The binder covers a patch of strand, helix and loop on a DUF5615 domain-containing protein from Caloramator. This surface offers hydrophobic side chains to pack against, along with polar groups and exposed backbone for hydrogen bonding. The binder is a 121-residue nanobody, numbered sequentially rather than by an antibody scheme.

Target sequence: MIISIDDSLVDLYNQLKNLGYDVHKISENITSDAYIYSEKTTPLYKLNSMIEAKEGGSLMINCDNMDLKDIIYSIHHKTYTPLF

Starting nanobody: QVQLQESGGGLVQAGGSLRLSCAASRSSLRNVDANWYRQPPGMQRELVATIDEDDTVEYADSVKGRFTISRDRARNTVYLQMNSLKPEDTGVYYCNAYFSEDGSPLMFLYWGQGTQVTVSS

Predicted complex (target, then binder):
Amino acid sequence: MIISIDDSLVDLYNQLKNLGYDVHKISENITSDAYIYSEKTTPLYKLNSMIEAKEGGSLMINCDNMDLKDIIYSIHHKTYTPLF
Amino acid sequence: QVQLQESGGGLVQAGGSLRLSCAASRSSLRNVDANWYRQPPGMQRELVATIDEDDTVEYADSVKGRFTISRDRARNTVYLQMNSLKPEDTGVYYCNAYFSEDGSPLMFLYWGQGTQVTVSS
């Protein structure tokens, strides 16, 4: 699982990296399974111009009201189940 | 899996029109936020138009008055009607949409593969 994190979220990047996750900064343009961002720094509409699509879709996590435990839980629930 | 597929691109003369379609397989476009982007040759992908779940629309300034985004819920399709086309509108056009599971605050972003639009002088 490849994770990209908004460049401004340094503490979160370090925490996930220290836990052994495959983490990158969004500015590195690594096609990722999950993208973690903050509306306070990089709103979603700007991210869409910087993100490459991945087959099977991408998980978008707004971390503004989430602690590390919430983020880790969300990463492990990355699959969207279609309604049809 | 959810897949988005664009269609309707092609070669057209300046001043002409094209209608792009974005259709989803195995998911609904009826009540989601969906967008059109374009990537001109050698440039970064840019937002063209948005339609939210309530059919509220927004446009990039460069296309206002010429392009119209719409949704046909019966056909499960989002459209981009492009009128008064200019050579500057040339690029690959992508749709995307945000999907949520019931009870989940998370969003899943899917992109289509793109459709080429070429506007000749």

Every structure and outcome here is computed by modelling, not measured. At the start, the nanobody's CDR3 loop pairs backbone to backbone with target Ser58 and Met60, while other nanobody residues meet target Asn48 and Tyr80. Each design is built on the working design, the best so far, and compared with it.

What does p.Arg26Ala + p.Tyr98Val + p.Leu106Tyr do across CDR1 and CDR3? The design is predicted to bind more weakly and is dropped. Originally, Arg26 grazes the target's C-terminus, Tyr98 packs on target Leu44 and hydrogen-bonds to target Asn48, and Leu106 rests on target Leu59 and Ser74. Valine cannot make that hydrogen bond, but the new complex has no reliable model, and the three effects cannot be separated.

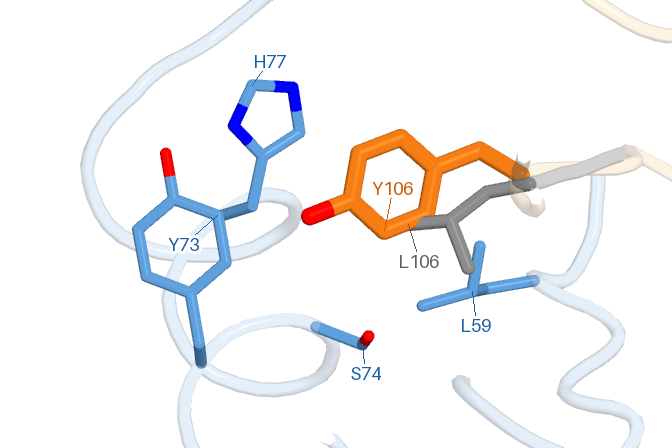
Close-up of p.Leu106Tyr near target Leu59 and Ser74, with the old side chain gray, the new one orange and target residues blue. Each close-up shows one of several predicted models, with close polar atoms joined by dashes; the discussion ignores those that don't recur across predictions.

How does p.Ser100Lys + p.Phe108Tyr fare in CDR3? It is predicted to be tolerated, without displacing the working design. Ser100 only brushes target Tyr80, and lysine finds no lasting partner. Tyr108 keeps phenylalanine's packing on target Leu59 and Lys78 but loses Thr79 and Tyr80, so an aromatic ring may suffice here.

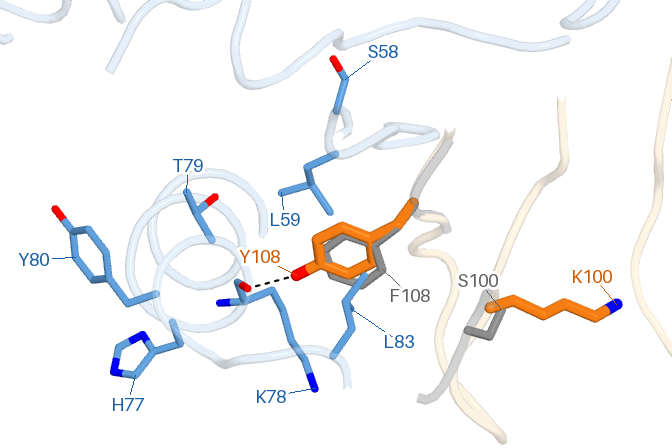
Close-up of p.Ser100Lys + p.Phe108Tyr with target Leu59, Lys78, Thr79 and Tyr80.

What follows from p.Phe99Leu, also in CDR3? The result is a predicted loss, so Phe99 stays. Its ring packs on target Tyr80, whereas the leucine variant cannot be placed confidently on the target. A smaller, nonaromatic side chain may support this part of the loop less well.

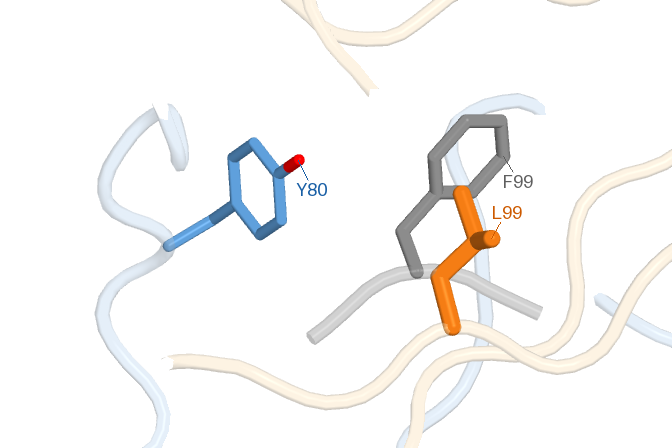
Close-up of p.Phe99Leu beside target Tyr80.

What about p.Ser27Met + p.Glu101Tyr + p.Met107Thr, in CDR1 and CDR3? Predicted binding is about unchanged, and the working design stands. Ser27 and Glu101 give up hydrogen bonds to target Tyr80 and Thr81, respectively, and their replacements hardly reach the target. Thr107 keeps the backbone bond to target Met60 and adds packing on target Leu44 and Met60, while nanobody Pro105 engages target Asn62. These gains and losses may cancel.

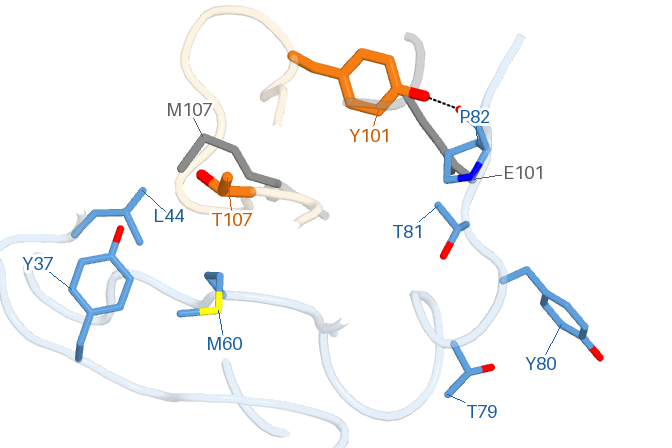
Close-up of p.Glu101Tyr + p.Met107Thr with target Leu44, Met60, Thr81 and Pro82.

How does p.Phe99Ile compare with the working design? It is predicted to be damaging and is set aside. The complex is again too uncertain to show what replaces the packing on target Tyr80. With both leucine and isoleucine falling short, hydrophobicity alone seems insufficient at position 99.

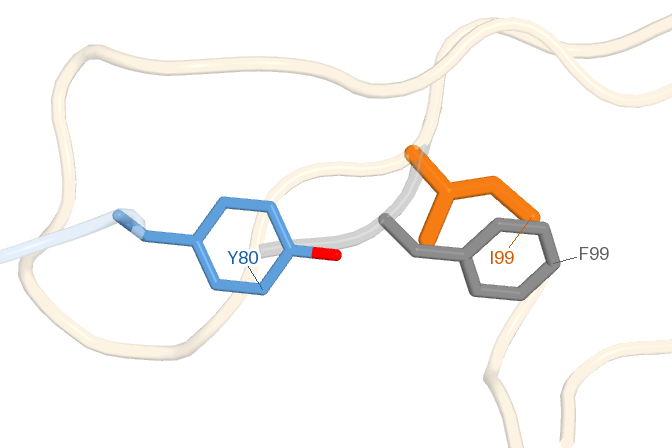
Close-up of p.Phe99Ile beside target Tyr80.

What happens with p.Ser28Thr + p.Ser100Val + p.Glu101Leu, in CDR1 and CDR3? Weaker binding is predicted, and none is kept. The serines have little or no target contact, while Glu101 packs on target Tyr80 and hydrogen-bonds to target Thr81. No dependable complex emerges. Losing glutamate is an incomplete explanation, since an earlier design tolerates tyrosine there.

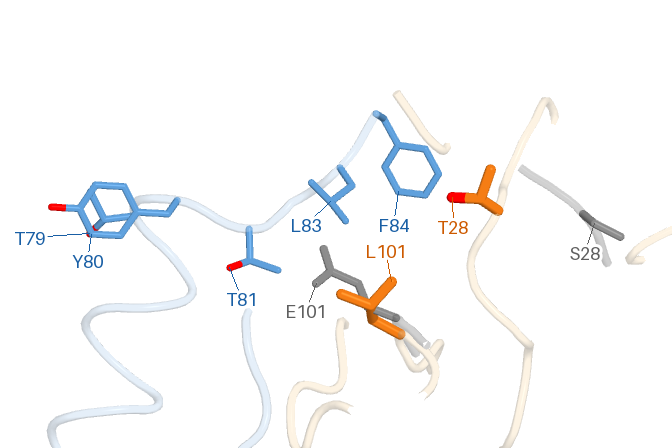
Close-up of p.Ser28Thr + p.Glu101Leu with target Tyr80, Thr81 and Leu83.

Where does p.Asn96Ser + p.Phe108Trp, in CDR3, leave the nanobody? It is predicted to bind more tightly and becomes the working design. The larger ring of Trp108 retains target Leu59 and Lys78 through Tyr80, and adds target Ser58. Ser96 loses asparagine's faint contact with target Asn48. In the framework, nanobody Tyr37 now hydrogen-bonds to that residue's backbone, and nanobody Arg45 forms a salt bridge with target Glu52. Either substitution could contribute.

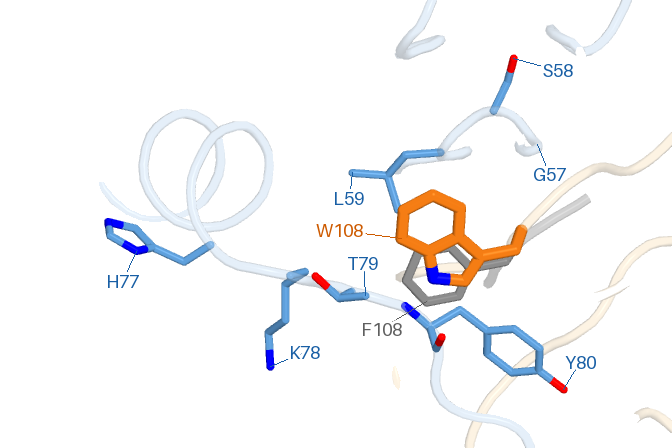
Close-up of p.Phe108Trp with target Ser58, Leu59, Lys78, Thr79 and Tyr80.

What is the effect of p.Pro105Met in CDR3? The model predicts a loss, and proline remains. Pro105 makes a backbone hydrogen bond with target Asn62 and packs on target Asn62 and Met66. Methionine holds no stable contact, and nanobody Val2 and Phe99 lose target Tyr80. The flexible side chain apparently gives up one anchorage without finding another.

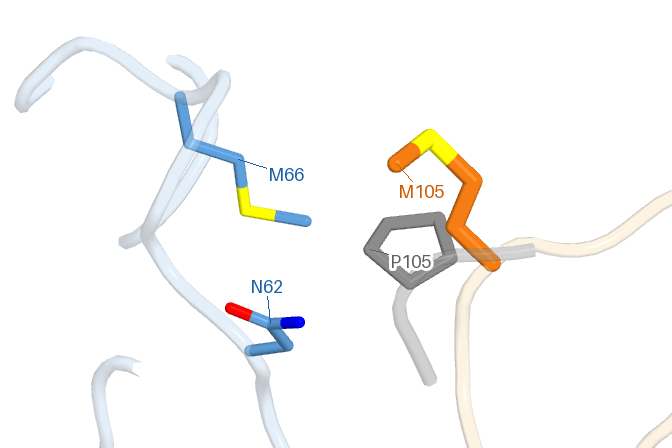
Close-up of p.Pro105Met with target Asn62 and Met66.

How does p.Leu109Tyr, later in CDR3, turn out? It is predicted to bind more weakly and is discarded. Both residues pack on target Ile51, Ala53 and Met60 and pair with the backbone of target Ser58, although nanobody Trp108 now loses target Thr79. The contacts explain little, but a bulkier, more polar ring may suit this hydrophobic patch less well.

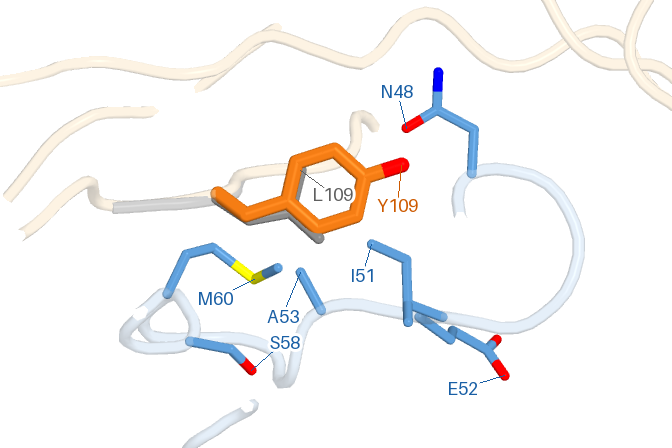
Close-up of p.Leu109Tyr with target Ile51, Ala53, Ser58 and Met60.

What comes of p.Ser28Phe + p.Met107Ile + p.Trp108Val, in CDR1 and CDR3? The combination is predicted to be damaging and goes no further. Ser28 has no regular target partner, Met107 lies against target Met60, and Trp108 spans five target residues. Valine is too small to cover the same area, which makes it a suspect, but the variant's placement is uncertain and no substitution is isolated.

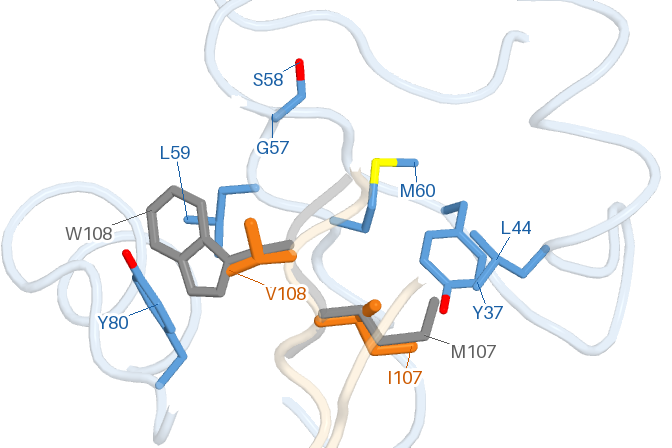
Close-up of p.Met107Ile + p.Trp108Val with target Ser58, Leu59, Met60 and Tyr80.

What does p.Tyr110Phe do at the end of CDR3? It is predicted to be tolerated, and the working design keeps tyrosine. Both rings lie on target Gly56 and Gly57. Phenylalanine also reaches target Tyr80, while nanobody Pro105 loses packing on target Asn62. The hydroxyl appears dispensable.

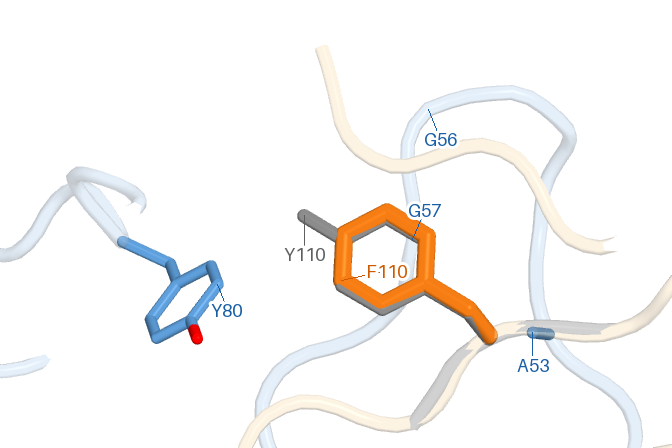
Close-up of p.Tyr110Phe with target Gly56, Gly57 and Tyr80.

How does the nanobody respond to p.Ser28Thr + p.Leu106Ala, in CDR1 and CDR3? This is a predicted loss, so neither is retained. Position 28 has no sustained target contact before or after. Leu106 packs on target Leu59, Ile61 and Ser74, whereas alanine only skims the surface. Lost hydrophobic packing is the likelier cause, though the pair is not separated.

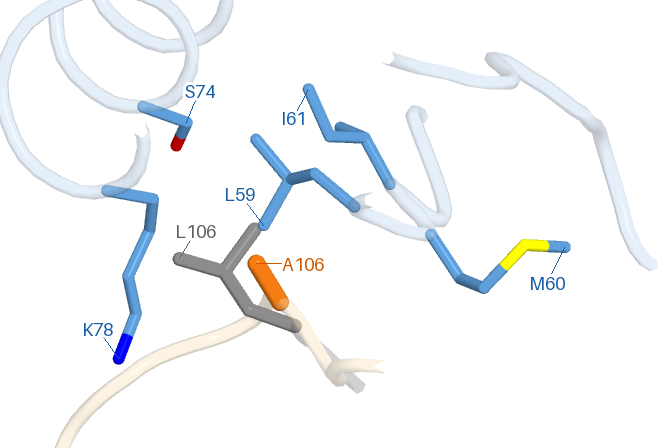
Close-up of p.Leu106Ala with target Leu59, Ile61 and Ser74.

What does p.Ser27Arg do in CDR1? It is predicted to be advantageous and joins the working design. Serine's hydrogen bond to target Tyr80 disappears, and arginine makes no persistent contact of its own. Target Tyr80 instead changes partners, leaving nanobody Val2 and Phe99 for Pro105 and Leu106. The benefit is probably indirect, through a rearrangement of this target loop against CDR3.

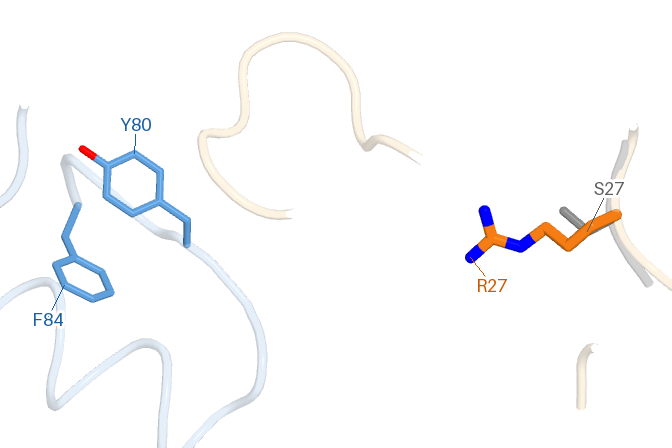
Close-up of p.Ser27Arg with target Tyr80 and Phe84.

What is the result of p.Pro105Leu in CDR3? Tighter binding is predicted, and leucine is carried forward. Position 105 leaves target Asn62 and Met66, packs on target Tyr80 and Pro82, and makes a backbone hydrogen bond with Tyr80. Nanobody Gly103 and Ser104 add hydrogen bonds to target Thr81 and Tyr80, respectively. Unlike proline, leucine has a backbone NH to donate, but so does methionine. The difference may lie in leucine's shape or in the rearrangement that comes with Arg27.

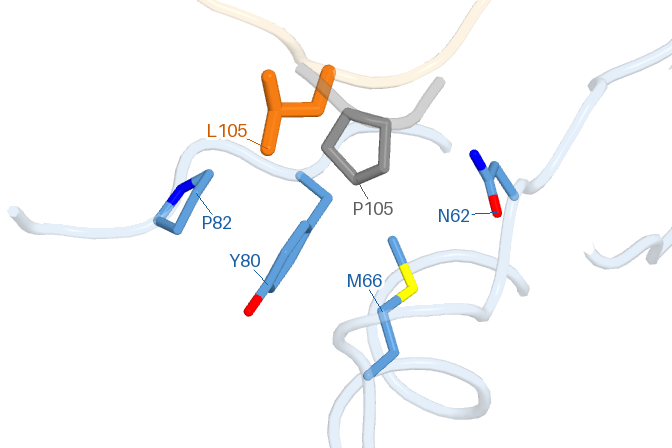
Close-up of p.Pro105Leu with target Asn62, Met66, Tyr80 and Pro82.

How does p.Asp102Gly + p.Gly103Leu + p.Met107Leu fare within CDR3? It brings a predicted gain and becomes the working design. Position 102 still has no stable target partner, position 103 keeps its backbone bond to target Thr81, and position 107 keeps its pairing and packing with target Met60. The additions lie elsewhere: nanobody Leu47, Ser104 and Leu106 pack on target Asn48, Thr79 and Lys78, respectively. The loop may settle better, but no single substitution can be credited.

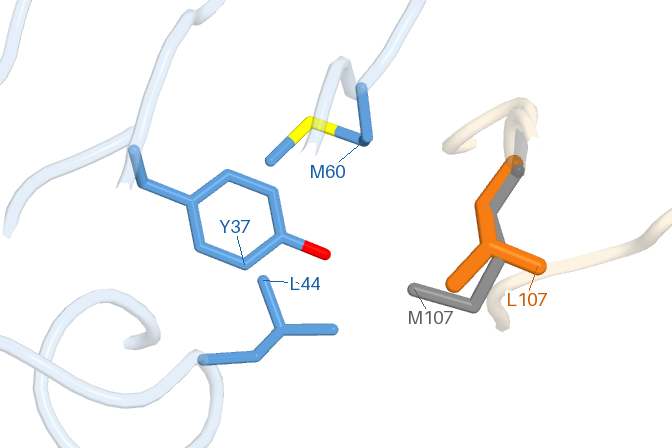
Close-up of p.Met107Leu with target Tyr37, Leu44 and Met60.

What follows from p.Asp33Phe + p.Phe99Leu, in CDR1 and CDR3? The design is predicted to bind much more weakly and is dropped. Phe33 reaches target Tyr45 and Asn48, which aspartate does not, but nanobody Tyr37 and Leu47 lose their packing on Asn48, and nanobody Leu103 loses its bond to target Thr81. Neither residue at position 99 holds a target contact now, so any harm there may come through loop shape.

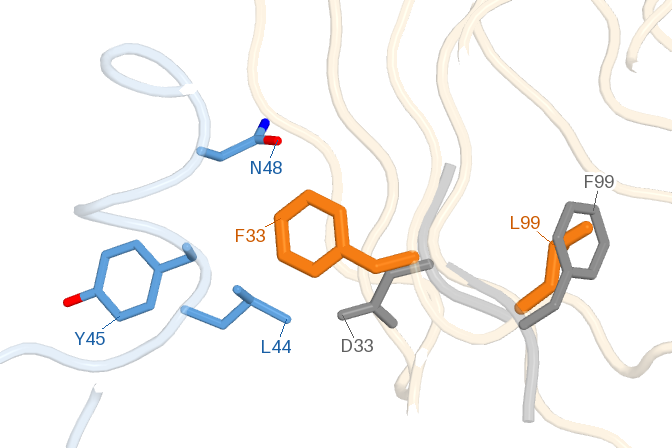
Close-up of p.Asp33Phe + p.Phe99Leu with target Leu44, Tyr45 and Asn48.

What happens with p.Ser96Asn, which restores the original residue at the base of CDR3? A large loss is predicted, and serine stays. Serine has no steady target contact and asparagine merely grazes target Asn48, yet the surroundings change. Nanobody Asn35 loses its hydrogen bond to that residue, Leu47 loses its packing, and Tyr37 switches its bond from the backbone to the side chain. The smaller serine probably leaves room for target Asn48 to sit well.

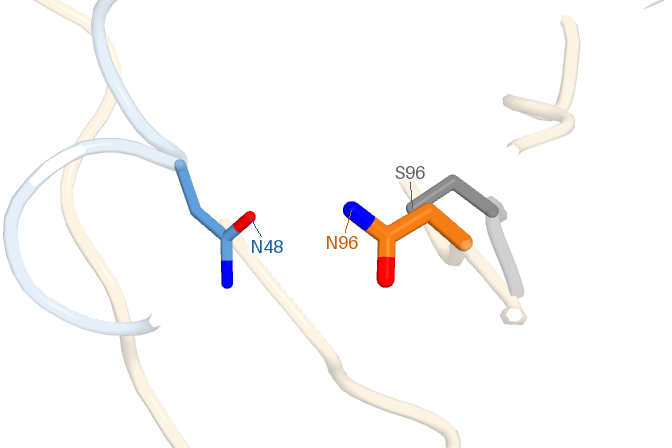
Close-up of p.Ser96Asn beside target Asn48.

How does p.Leu106Met turn out in CDR3? It is predicted to be strongly damaging, so leucine remains. Methionine keeps target Leu59, Ile61, Ser74, Thr79 and Tyr80 but loses Lys78. Nanobody Leu103 and Ser104 also lose a bond to target Thr81 and packing on target Thr79, respectively. Leucine's compact, branched shape may be what holds the adjoining loop in place.

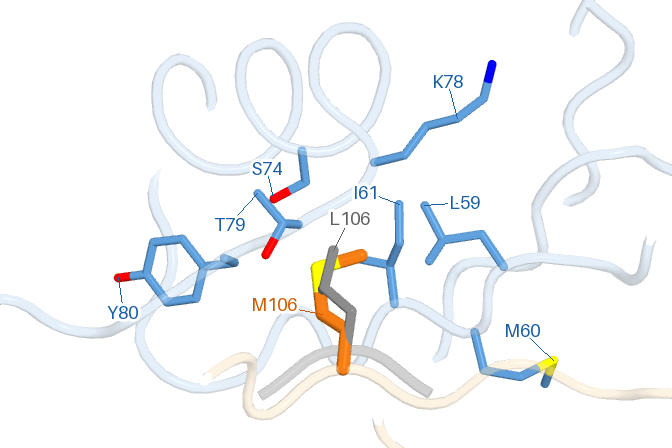
Close-up of p.Leu106Met with target Leu59, Ile61, Ser74, Lys78, Thr79 and Tyr80.

What does p.Asp33Phe + p.Ser96Asn do across CDR1 and CDR3? It is predicted to bind more weakly and is not kept. Phe33 gains packing on target Leu44, Tyr45 and Asn48, while Asn96 again brushes Asn48 and nanobody Leu47 loses hold of it. The loss is smaller than with p.Ser96Asn alone, suggesting that Phe33 partly compensates in this setting.

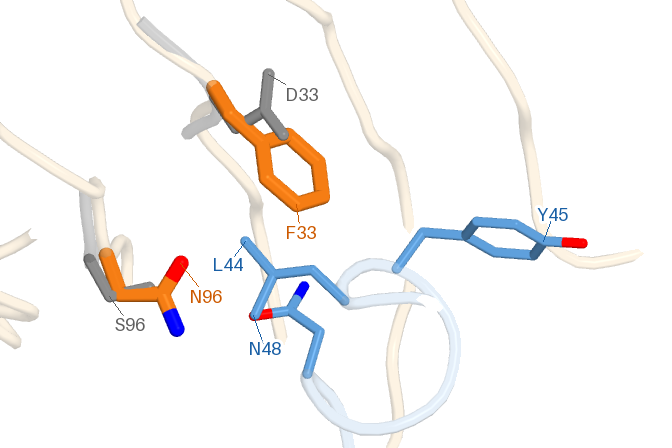
Close-up of p.Asp33Phe + p.Ser96Asn with target Leu44, Tyr45 and Asn48.

The best design overall carries p.Ser27Arg + p.Asn96Ser + p.Asp102Gly + p.Gly103Leu + p.Pro105Leu + p.Met107Leu + p.Phe108Trp. It is predicted to bind much more tightly than the starting nanobody, with a confidently modelled interface.

Final sequence: QVQLQESGGGLVQAGGSLRLSCAASRRSLRNVDANWYRQPPGMQRELVATIDEDDTVEYADSVKGRFTISRDRARNTVYLQMNSLKPEDTGVYYCSAYFSEGLSLLLWLYWGQGTQVTVSS

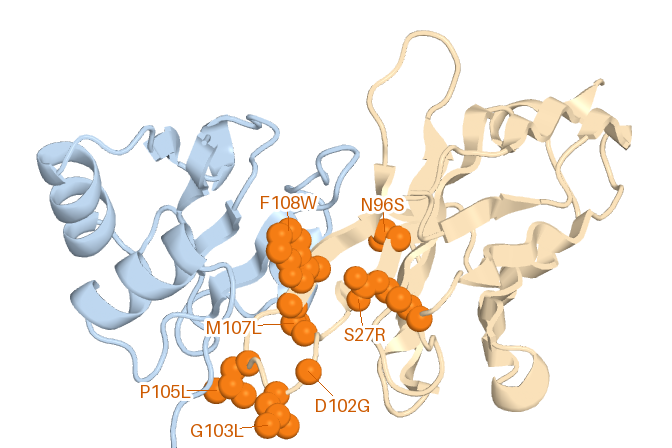
The whole final complex, with the target pale blue, the binder pale orange and side chains that differ from the start as orange spheres.

For this target, the predictions favor a CDR3 that makes backbone hydrogen bonds on two fronts: nanobody positions 107 and 109 with target Met60 and Ser58, and positions 103 and 105 with target Thr81 and Tyr80. They favor leucine at 105 against target Pro82, at 106 between target Leu59, Ile61 and the Lys78 to Tyr80 loop, and at 109 against target Ile51, Ala53 and Met60. Aromatic rings suit positions 108 and 110, over the target's Gly56 to Leu59 stretch.

Around target Asn48, the predictions favor a small serine at nanobody position 96, with Asn35, Tyr37 and Tyr98 supplying hydrogen bonds and Leu47 packing. Nanobody Arg45 complements target Glu52 nearby, while Arg27 and Phe99 appear to help indirectly. The substitutions to avoid on these predictions are asparagine at 96 and methionine at 106 above all, then leucine or isoleucine at 99, methionine at 105 and tyrosine at 109.